# Shaping a Minibinder Interface against TusB

The target is TusB, a sulfurtransferase complex subunit from unclassified Gammaproteobacteria. The site combines a helical face with neighboring strands and loops, and a 78-residue minibinder meets it with its first two helices and the loop between them.

Target sequence: MILHTFNKPKALVENLQFVLPDDTILLIEDGVYTLLDENLRKGDYDLFALEIDLKSRGIKIAQHDVSITYGKFVSLCAEADHISNWF

Starting binder: MSKKEVLELFIEIAIYFLENKEKPVSTKVLFYLAEIIIELKKGNVDVLEEFKEEDIEDFSEEDRKLVVDIIKEVKKNN

Modelled complex:
Amino acid sequence: MILHTFNKPKALVENLQFVLPDDTILLIEDGVYTLLDENLRKGDYDLFALEIDLKSRGIKIAQHDVSITYGKFVSLCAEADHISNWF
Amino acid sequence: MSKKEVLELFIEIAIYFLENKEKPVSTKVLFYLAEIIIELKKGNVDVLEEFKEEDIEDFSEEDRKLVVDIIKEVKKNN
Repeated sequence: MILHTFNKPKALVENLQFVLPDDTILLIEDGVYTLLDENLRKGDYDLFALEIDLKSRGIKIAQHDVSITYGKFVSLCAEADHISNWF
Repeated sequence: MSKKEVLELFIEIAIYFLENKEKPVSTKVLFYLAEIIIELKKGNVDVLEEFKEEDIEDFSEEDRKLVVDIIKEVKKNN
């Protein structure tokens, strides 16, 4: 499993093709704005966003299990075989 | 400590320090801690002993303190 981070919407749009089934997406910083795109939530990957980045931008989402703490971030890093950060 | 125990200790301490922050932690800090976790998972526990503050001198003073405090606490309990 690869953990992919995206720090802005353009990073995600340009690099979504590299996310494989069963990989994990973590949205950070301005990347959390891509949660407003309903189609992103329908992919075969796991999808998360940092809670503190959502709160600081005033983004509210109905699906609460998408929002994660720094503790879950650390756990995801521990589970991942590799981490790919996209800018 | 075993290599697995060092990893688990680092995870526990990193979570403790990160979750006590009221403001977003710099992305540089998050990625640096993630790199350490990956190295510890490979069994390279020496990453903690080889740590030098020069490795993060381009971080802000607050960010450097956070990383240093985490690593010091892990070494203190190892």

All structures and outcomes here are computed rather than measured, and real binding may differ. Each step mutates the best design so far, called the template, and is compared with it. Mutations always refer to the binder.

## 1. I11T/E19T

Under I11T/E19T, the interface is predicted to become weaker. In helix 1, Thr11 still touches target Val74, but offers it less nonpolar surface than isoleucine. Thr19 loses the hydrogen bonds that glutamate makes to target Thr69 and the Gly71 backbone. Either change could be responsible, and neither is kept.

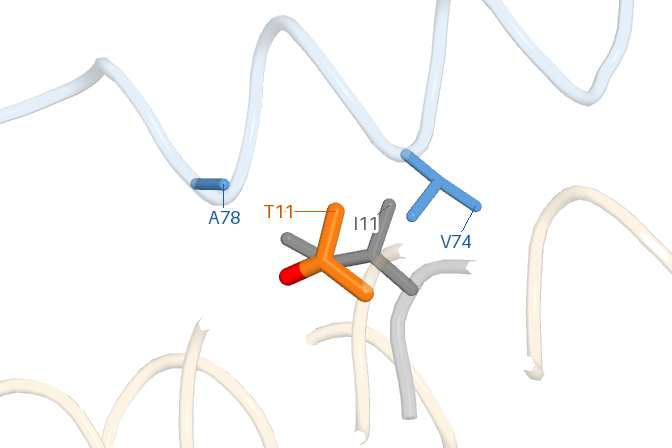
I11T beside target Val74 and Ala78, with the old side chain gray, the new one orange and target residues blue. Throughout, dashed lines are the polar contacts of just the one model drawn; the description keeps to bonds found in a majority of the models.

## 2. I15N

The I15N variant is expected to associate less readily than the template. Ile15, in helix 1, lies against target Gly71 and Val74, whereas asparagine retains only Val74. Glycine leaves room for a nonpolar neighbor to approach closely, a role the polar amide probably fills poorly.

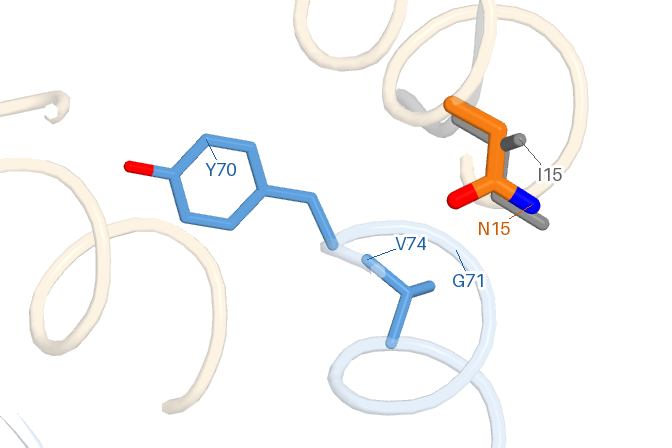
I15N with target Tyr70, Gly71 and Val74.

## 3. K23A/F31P

Predicted binding by K23A/F31P trails far behind the template. Loop position 23 only grazes target Ile52 and Tyr70 with either side chain. In helix 2, Phe31 covers target Ile28, Asn85 and Phe87, while proline reaches only Asn85. New target contacts from binder Thr27 do not compensate. Proline, which also strains helices, is the likelier culprit, though it is not tested alone.

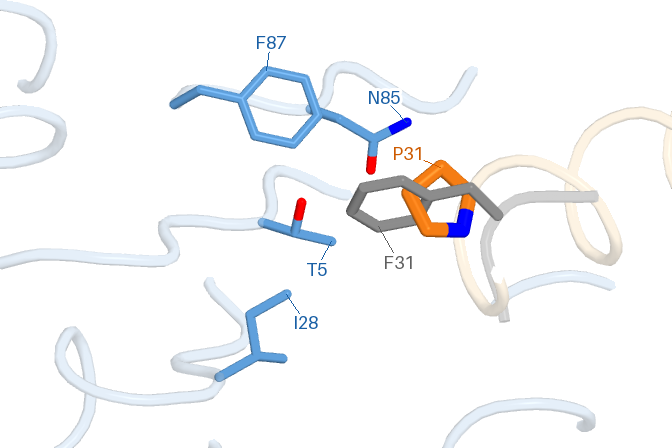
F31P with target Thr5, Ile28, Asn85 and Phe87.

## 4. L30V

Built from the same template, L30V is predicted to be a much weaker binder. Valine in helix 2 still meets target Tyr70 and Phe73, and binder Phe31 picks up Phe73. However, binder Ile11, Ile37 and Ile38 lose target Val74, Cys77 and Ile83, respectively. The shorter, β-branched side chain may alter how the whole binder sits.

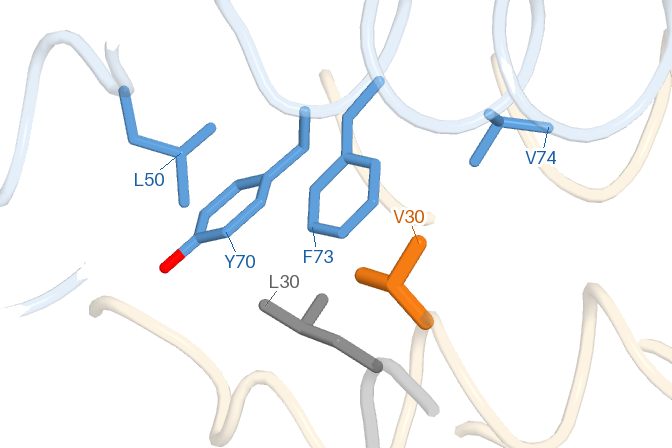
L30V with target Leu50, Tyr70, Phe73 and Val74.

## 5. L7F/I11V

L7F/I11V is probably a better binder, according to the prediction. Leu7 in helix 1 has no steady target contact, but phenylalanine reaches target Ala78, and position 11 moves from target Val74 to Ala78. Binder Ala14 now meets Val74, and binder Lys41 gains a hydrogen bond to the target Glu79 backbone, although binder Glu19 loses its bond to Gly71. Broader nonpolar coverage of the target helix may explain the gain. The pair is carried forward as the new template.

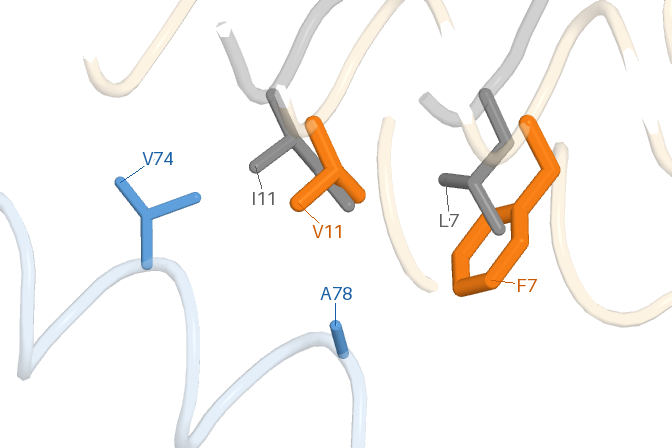
L7F/I11V with target Val74 and Ala78.

## 6. F31L/I37V

Under F31L/I37V, the modelled interface becomes neither stronger nor weaker. Leu31 keeps target Asn85 and Phe87 but gives up Ile28. Further along helix 2, Val37 preserves the packing on target Cys77 and Ala78. Binder Ala14 loses target Val74, while binder Thr27 gains packing on target Glu29. These smaller hydrophobic residues appear adequate, but the template is unchanged.

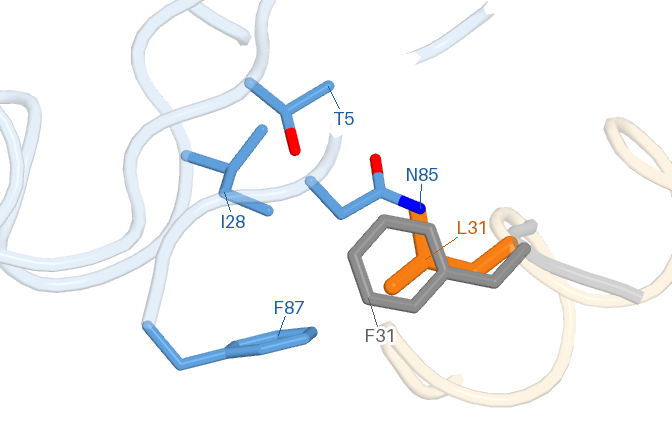
F31L with target Thr5, Ile28, Asn85 and Phe87.

## 7. A34I

The A34I variant is predicted to associate far less readily than the template. Both alanine and isoleucine at this helix 2 position touch target Cys77, but after the mutation binder Ile37 loses Cys77 and binder Ala14 loses target Val74. The added bulk plausibly props apart closely fitting surfaces.

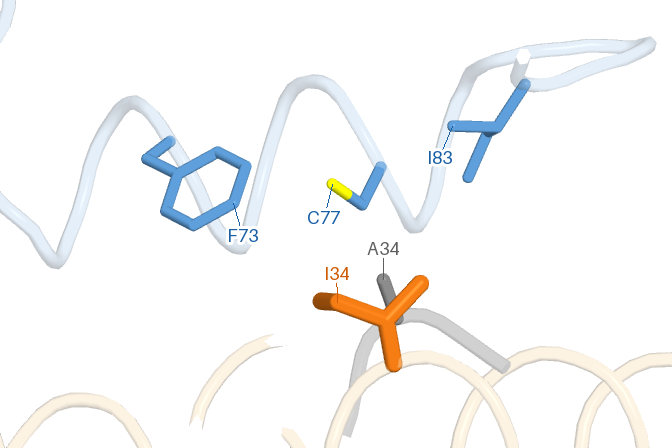
A34I with target Phe73, Cys77 and Ile83.

## 8. F31V

Computed binding by F31V falls well short of the template. Valine retains target Asn85 and Phe87 and loses Ile28, while binder Thr27 gains Phe87 and binder Val11 slips from target Ala78 to Val74. Leucine also loses Ile28 in step 6 with no net penalty, so that contact alone does not explain the result. Valine's shorter reach and lower helix propensity may matter more.

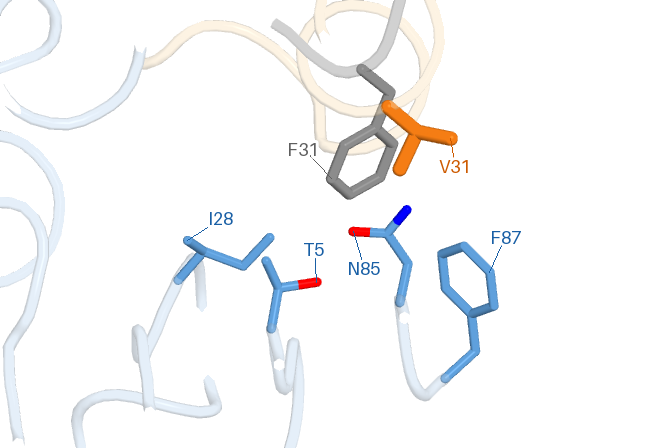
F31V with target Thr5, Ile28, Asn85 and Phe87.

## 9. T27D/A34K

Relative to the template, T27D/A34K is predicted to be much the weaker binder. The variant cannot be placed reliably on the target, so its contacts are unknown. In the template, Thr27 of helix 2 hydrogen-bonds to target Glu29, which aspartate might repel. Lysine would also force a long, charged chain into the space where Ala34 meets target Cys77. Either could be disruptive.

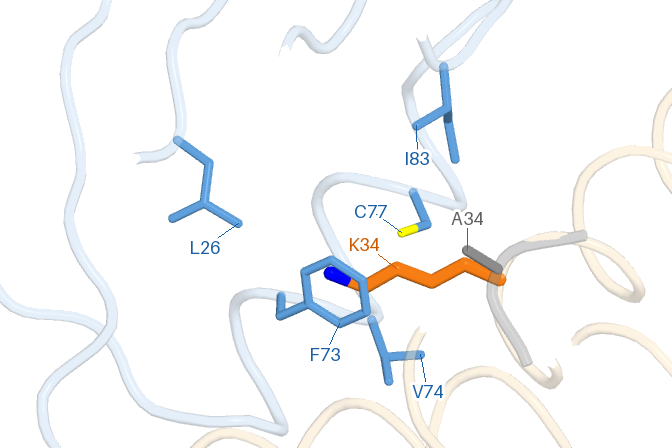
A34K, with the variant laid onto the template's pose, beside target Leu26, Phe73, Val74, Cys77 and Ile83.

## 10. V25A/L30V

V25A/L30V is expected to be a far worse binder. In the loop, Ala25 keeps the backbone hydrogen bond to target Tyr70 but loses valine's packing against it. Val30 still touches target Tyr70 and Phe73. Binder Thr27 switches its hydrogen bonding from target Glu29 to Tyr70, and binder Phe31 loses target Phe87. Since L30V is already costly alone in step 4, the effect of V25A remains uncertain.

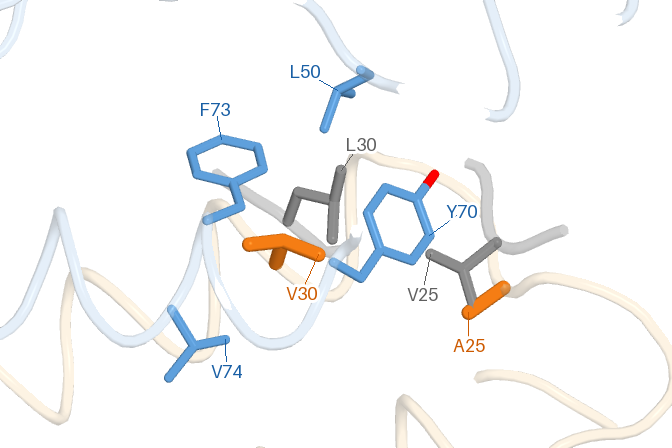
V25A/L30V with target Leu50, Tyr70, Phe73 and Val74.

## 11. L18Y/L30F

Under L18Y/L30F, the interface is predicted to weaken sharply. Tyr18 in helix 1 adds target Val74 to the leucine's contact with Tyr70, and Phe30 adds target Leu50 to Tyr70 and Phe73. These wider contacts do not explain the decline. The new rings may crowd the space around target Tyr70, but their effects cannot be separated.

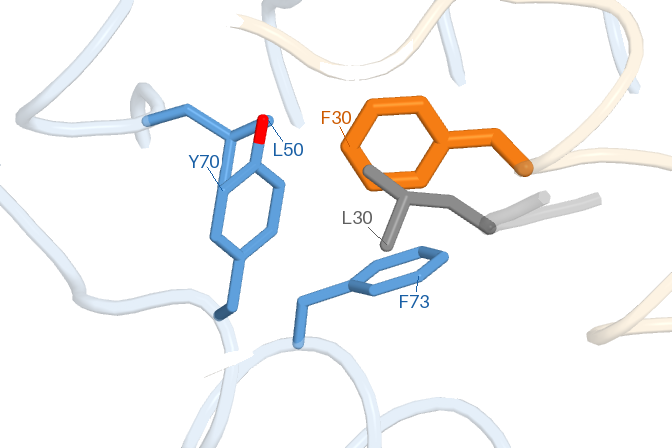
L30F with target Leu50, Tyr70 and Phe73.

## 12. A14K/K41T

The A14K/K41T variant is modelled as associating much less readily than the template. Lys14 in helix 1 gives up alanine's contact with target Val74 and only brushes Gly71. In helix 2, Thr41 touches target Ala78 but lacks lysine's hydrogen bonds to the backbone of Ala78, Glu79 and Ala80. The binder shifts, taking its Phe7 and Val11 off Ala78. Both crowding at position 14 and lost reach at 41 are plausible causes.

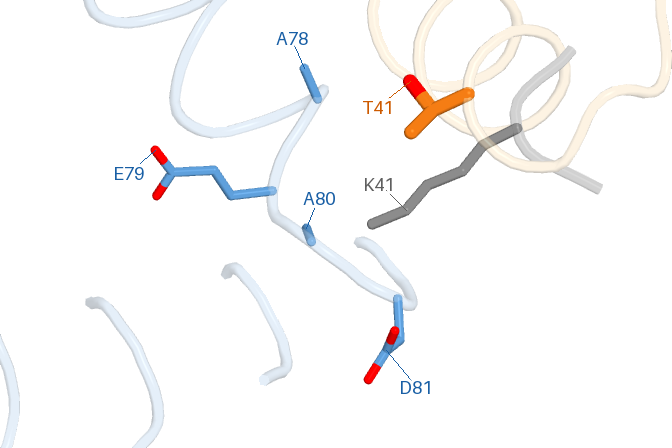
K41T with target Ala78, Glu79, Ala80 and Asp81.

## 13. I38Q

Predicted binding by I38Q surpasses that of the template. Isoleucine at this helix 2 position simply rests on target Ile83. Glutamine preserves that packing and adds hydrogen bonds to the backbone of target Cys77 and Ala80. Its amide probably satisfies carbonyl groups left exposed where the target helix ends. The mutation joins L7F/I11V in the template.

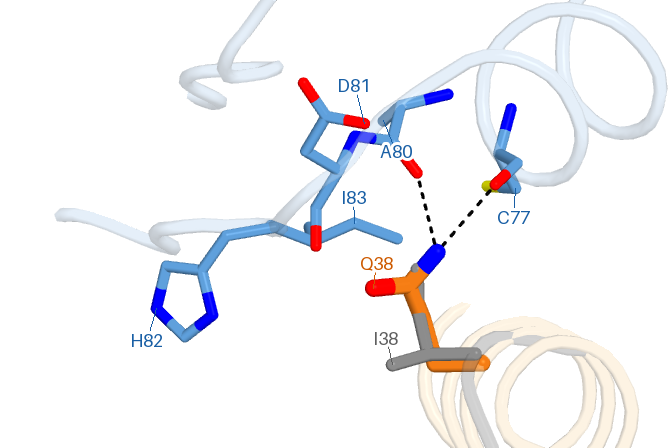
I38Q with target Cys77, Ala80, Asp81, His82 and Ile83.

## 14. I37D

Built on this new template, I37D is predicted to be the weaker binder. Ile37 now spans target Val74, Cys77 and Ala78. Aspartate loses Val74, keeps the others and hydrogen-bonds to the Ala78 backbone. That bond probably does not repay the cost of placing a charge against a nonpolar surface.

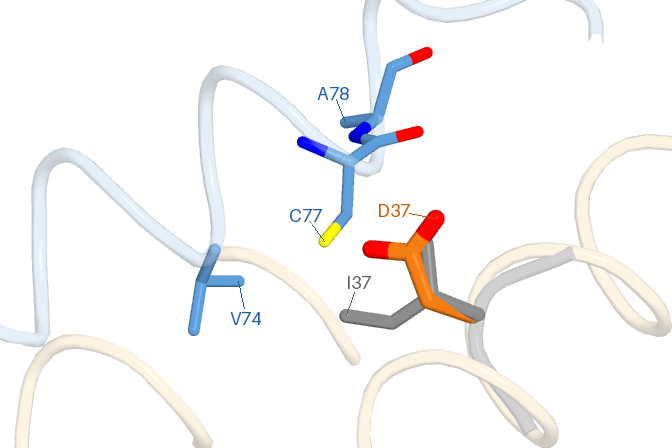
I37D with target Val74, Cys77 and Ala78.

## 15. E19D/I71V

E19D/I71V is expected to be a neutral change. Glu19 in the template rests against target Gly71, whereas aspartate hydrogen-bonds to target Thr69 and the Gly71 backbone. Binder position 71, in helix 4, has no steady target contact before or after. The new bonds may merely replace interactions with water, and the mutations are not retained.

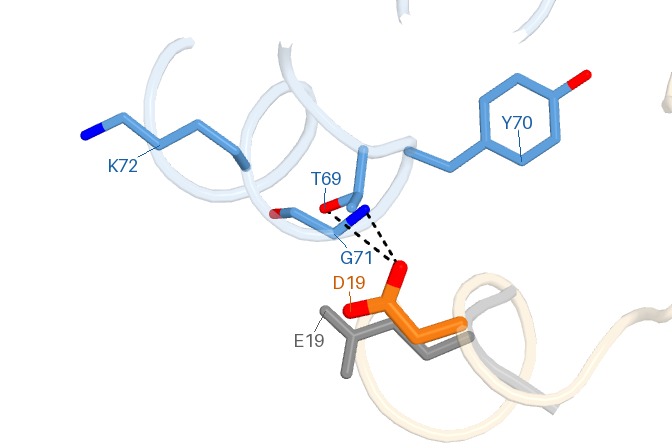
E19D with target Thr69, Tyr70, Gly71 and Lys72.

## 16. L18H/K41R

Under L18H/K41R, the computed interface becomes much weaker. His18 loses leucine's packing on target Tyr70, and binder Glu19 leaves target Gly71. Arg41 keeps the hydrogen bonds to the target Ala78 and Ala80 backbone, loses that to Glu79, and forms a salt bridge with target Asp81. Uncovering Tyr70 may outweigh the new charge pair, although arginine could also contribute to the decline.

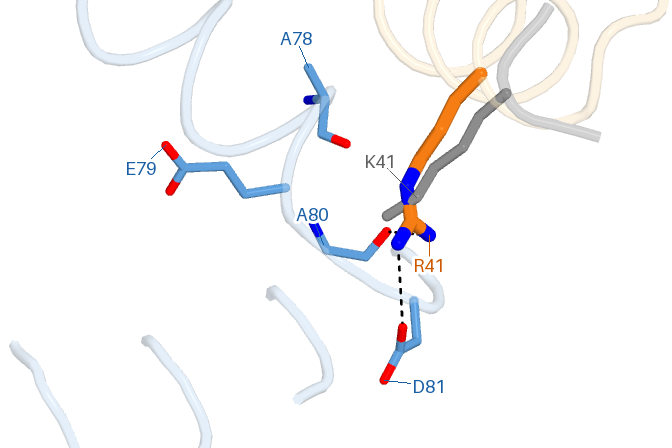
K41R with target Ala78, Glu79, Ala80 and Asp81.

## 17. E19D/I37V

The E19D/I37V variant is predicted to associate about as readily as the template. Asp19 trades packing on target Gly71 for a hydrogen bond to its backbone. Val37 loses target Val74 but keeps Cys77 and Ala78, and binder Ala34 gains target Phe73. Aspartate at 37 also loses Val74 in step 14, which suggests that staying nonpolar matters more than that contact. The template stands.

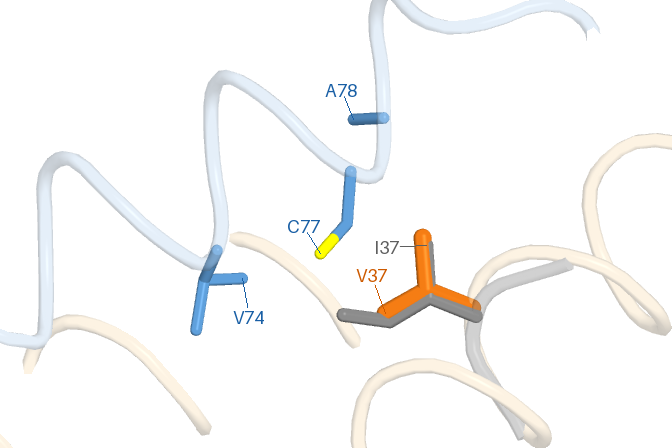
I37V with target Val74, Cys77 and Ala78.

## The resulting design

The best design, from step 13, carries L7F/I11V/I38Q. It is predicted to bind far better than the starting design, with a confidently modelled interface.

Final binder: MSKKEVFELFVEIAIYFLENKEKPVSTKVLFYLAEIIQELKKGNVDVLEEFKEEDIEDFSEEDRKLVVDIIKEVKKNN

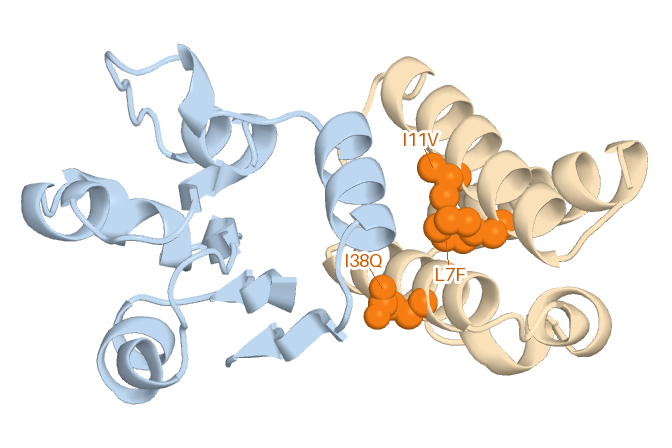
The whole final complex, with the target pale blue, the binder pale orange and side chains that differ from the start as orange spheres.

## What the predictions favor

The predictions favor closely fitted nonpolar side chains along the target helix from Tyr70 to Ala78. Binder Leu30 suits target Tyr70 and Phe73, with binder Leu18 and Val25 also covering Tyr70. Binder Ile15 suits target Gly71 and Val74, and the Phe7/Val11 pair covers target Ala78. Alanine is favored at binder position 34, against target Cys77, and more tentatively at 14. Position 37 accepts isoleucine or valine, while position 31, facing target Asn85 and Phe87, favors phenylalanine and appears to tolerate leucine.

Polar groups are favored at the margins. Binder Gln38 and Lys41 engage the backbone where the target helix ends, and binder Thr27 pairs with target Glu29, although only the glutamine's benefit is isolated. Position 19 accepts either acidic residue.

The predictions disfavor valine at binder positions 30 and 31, bulk at 34, asparagine at 15 and aspartate at 37. Paired mutations also caution against proline at 31, lysine at 14 and larger rings around target Tyr70. On this surface, an added contact seems useful only when it preserves the fit and chemistry of the surrounding interface.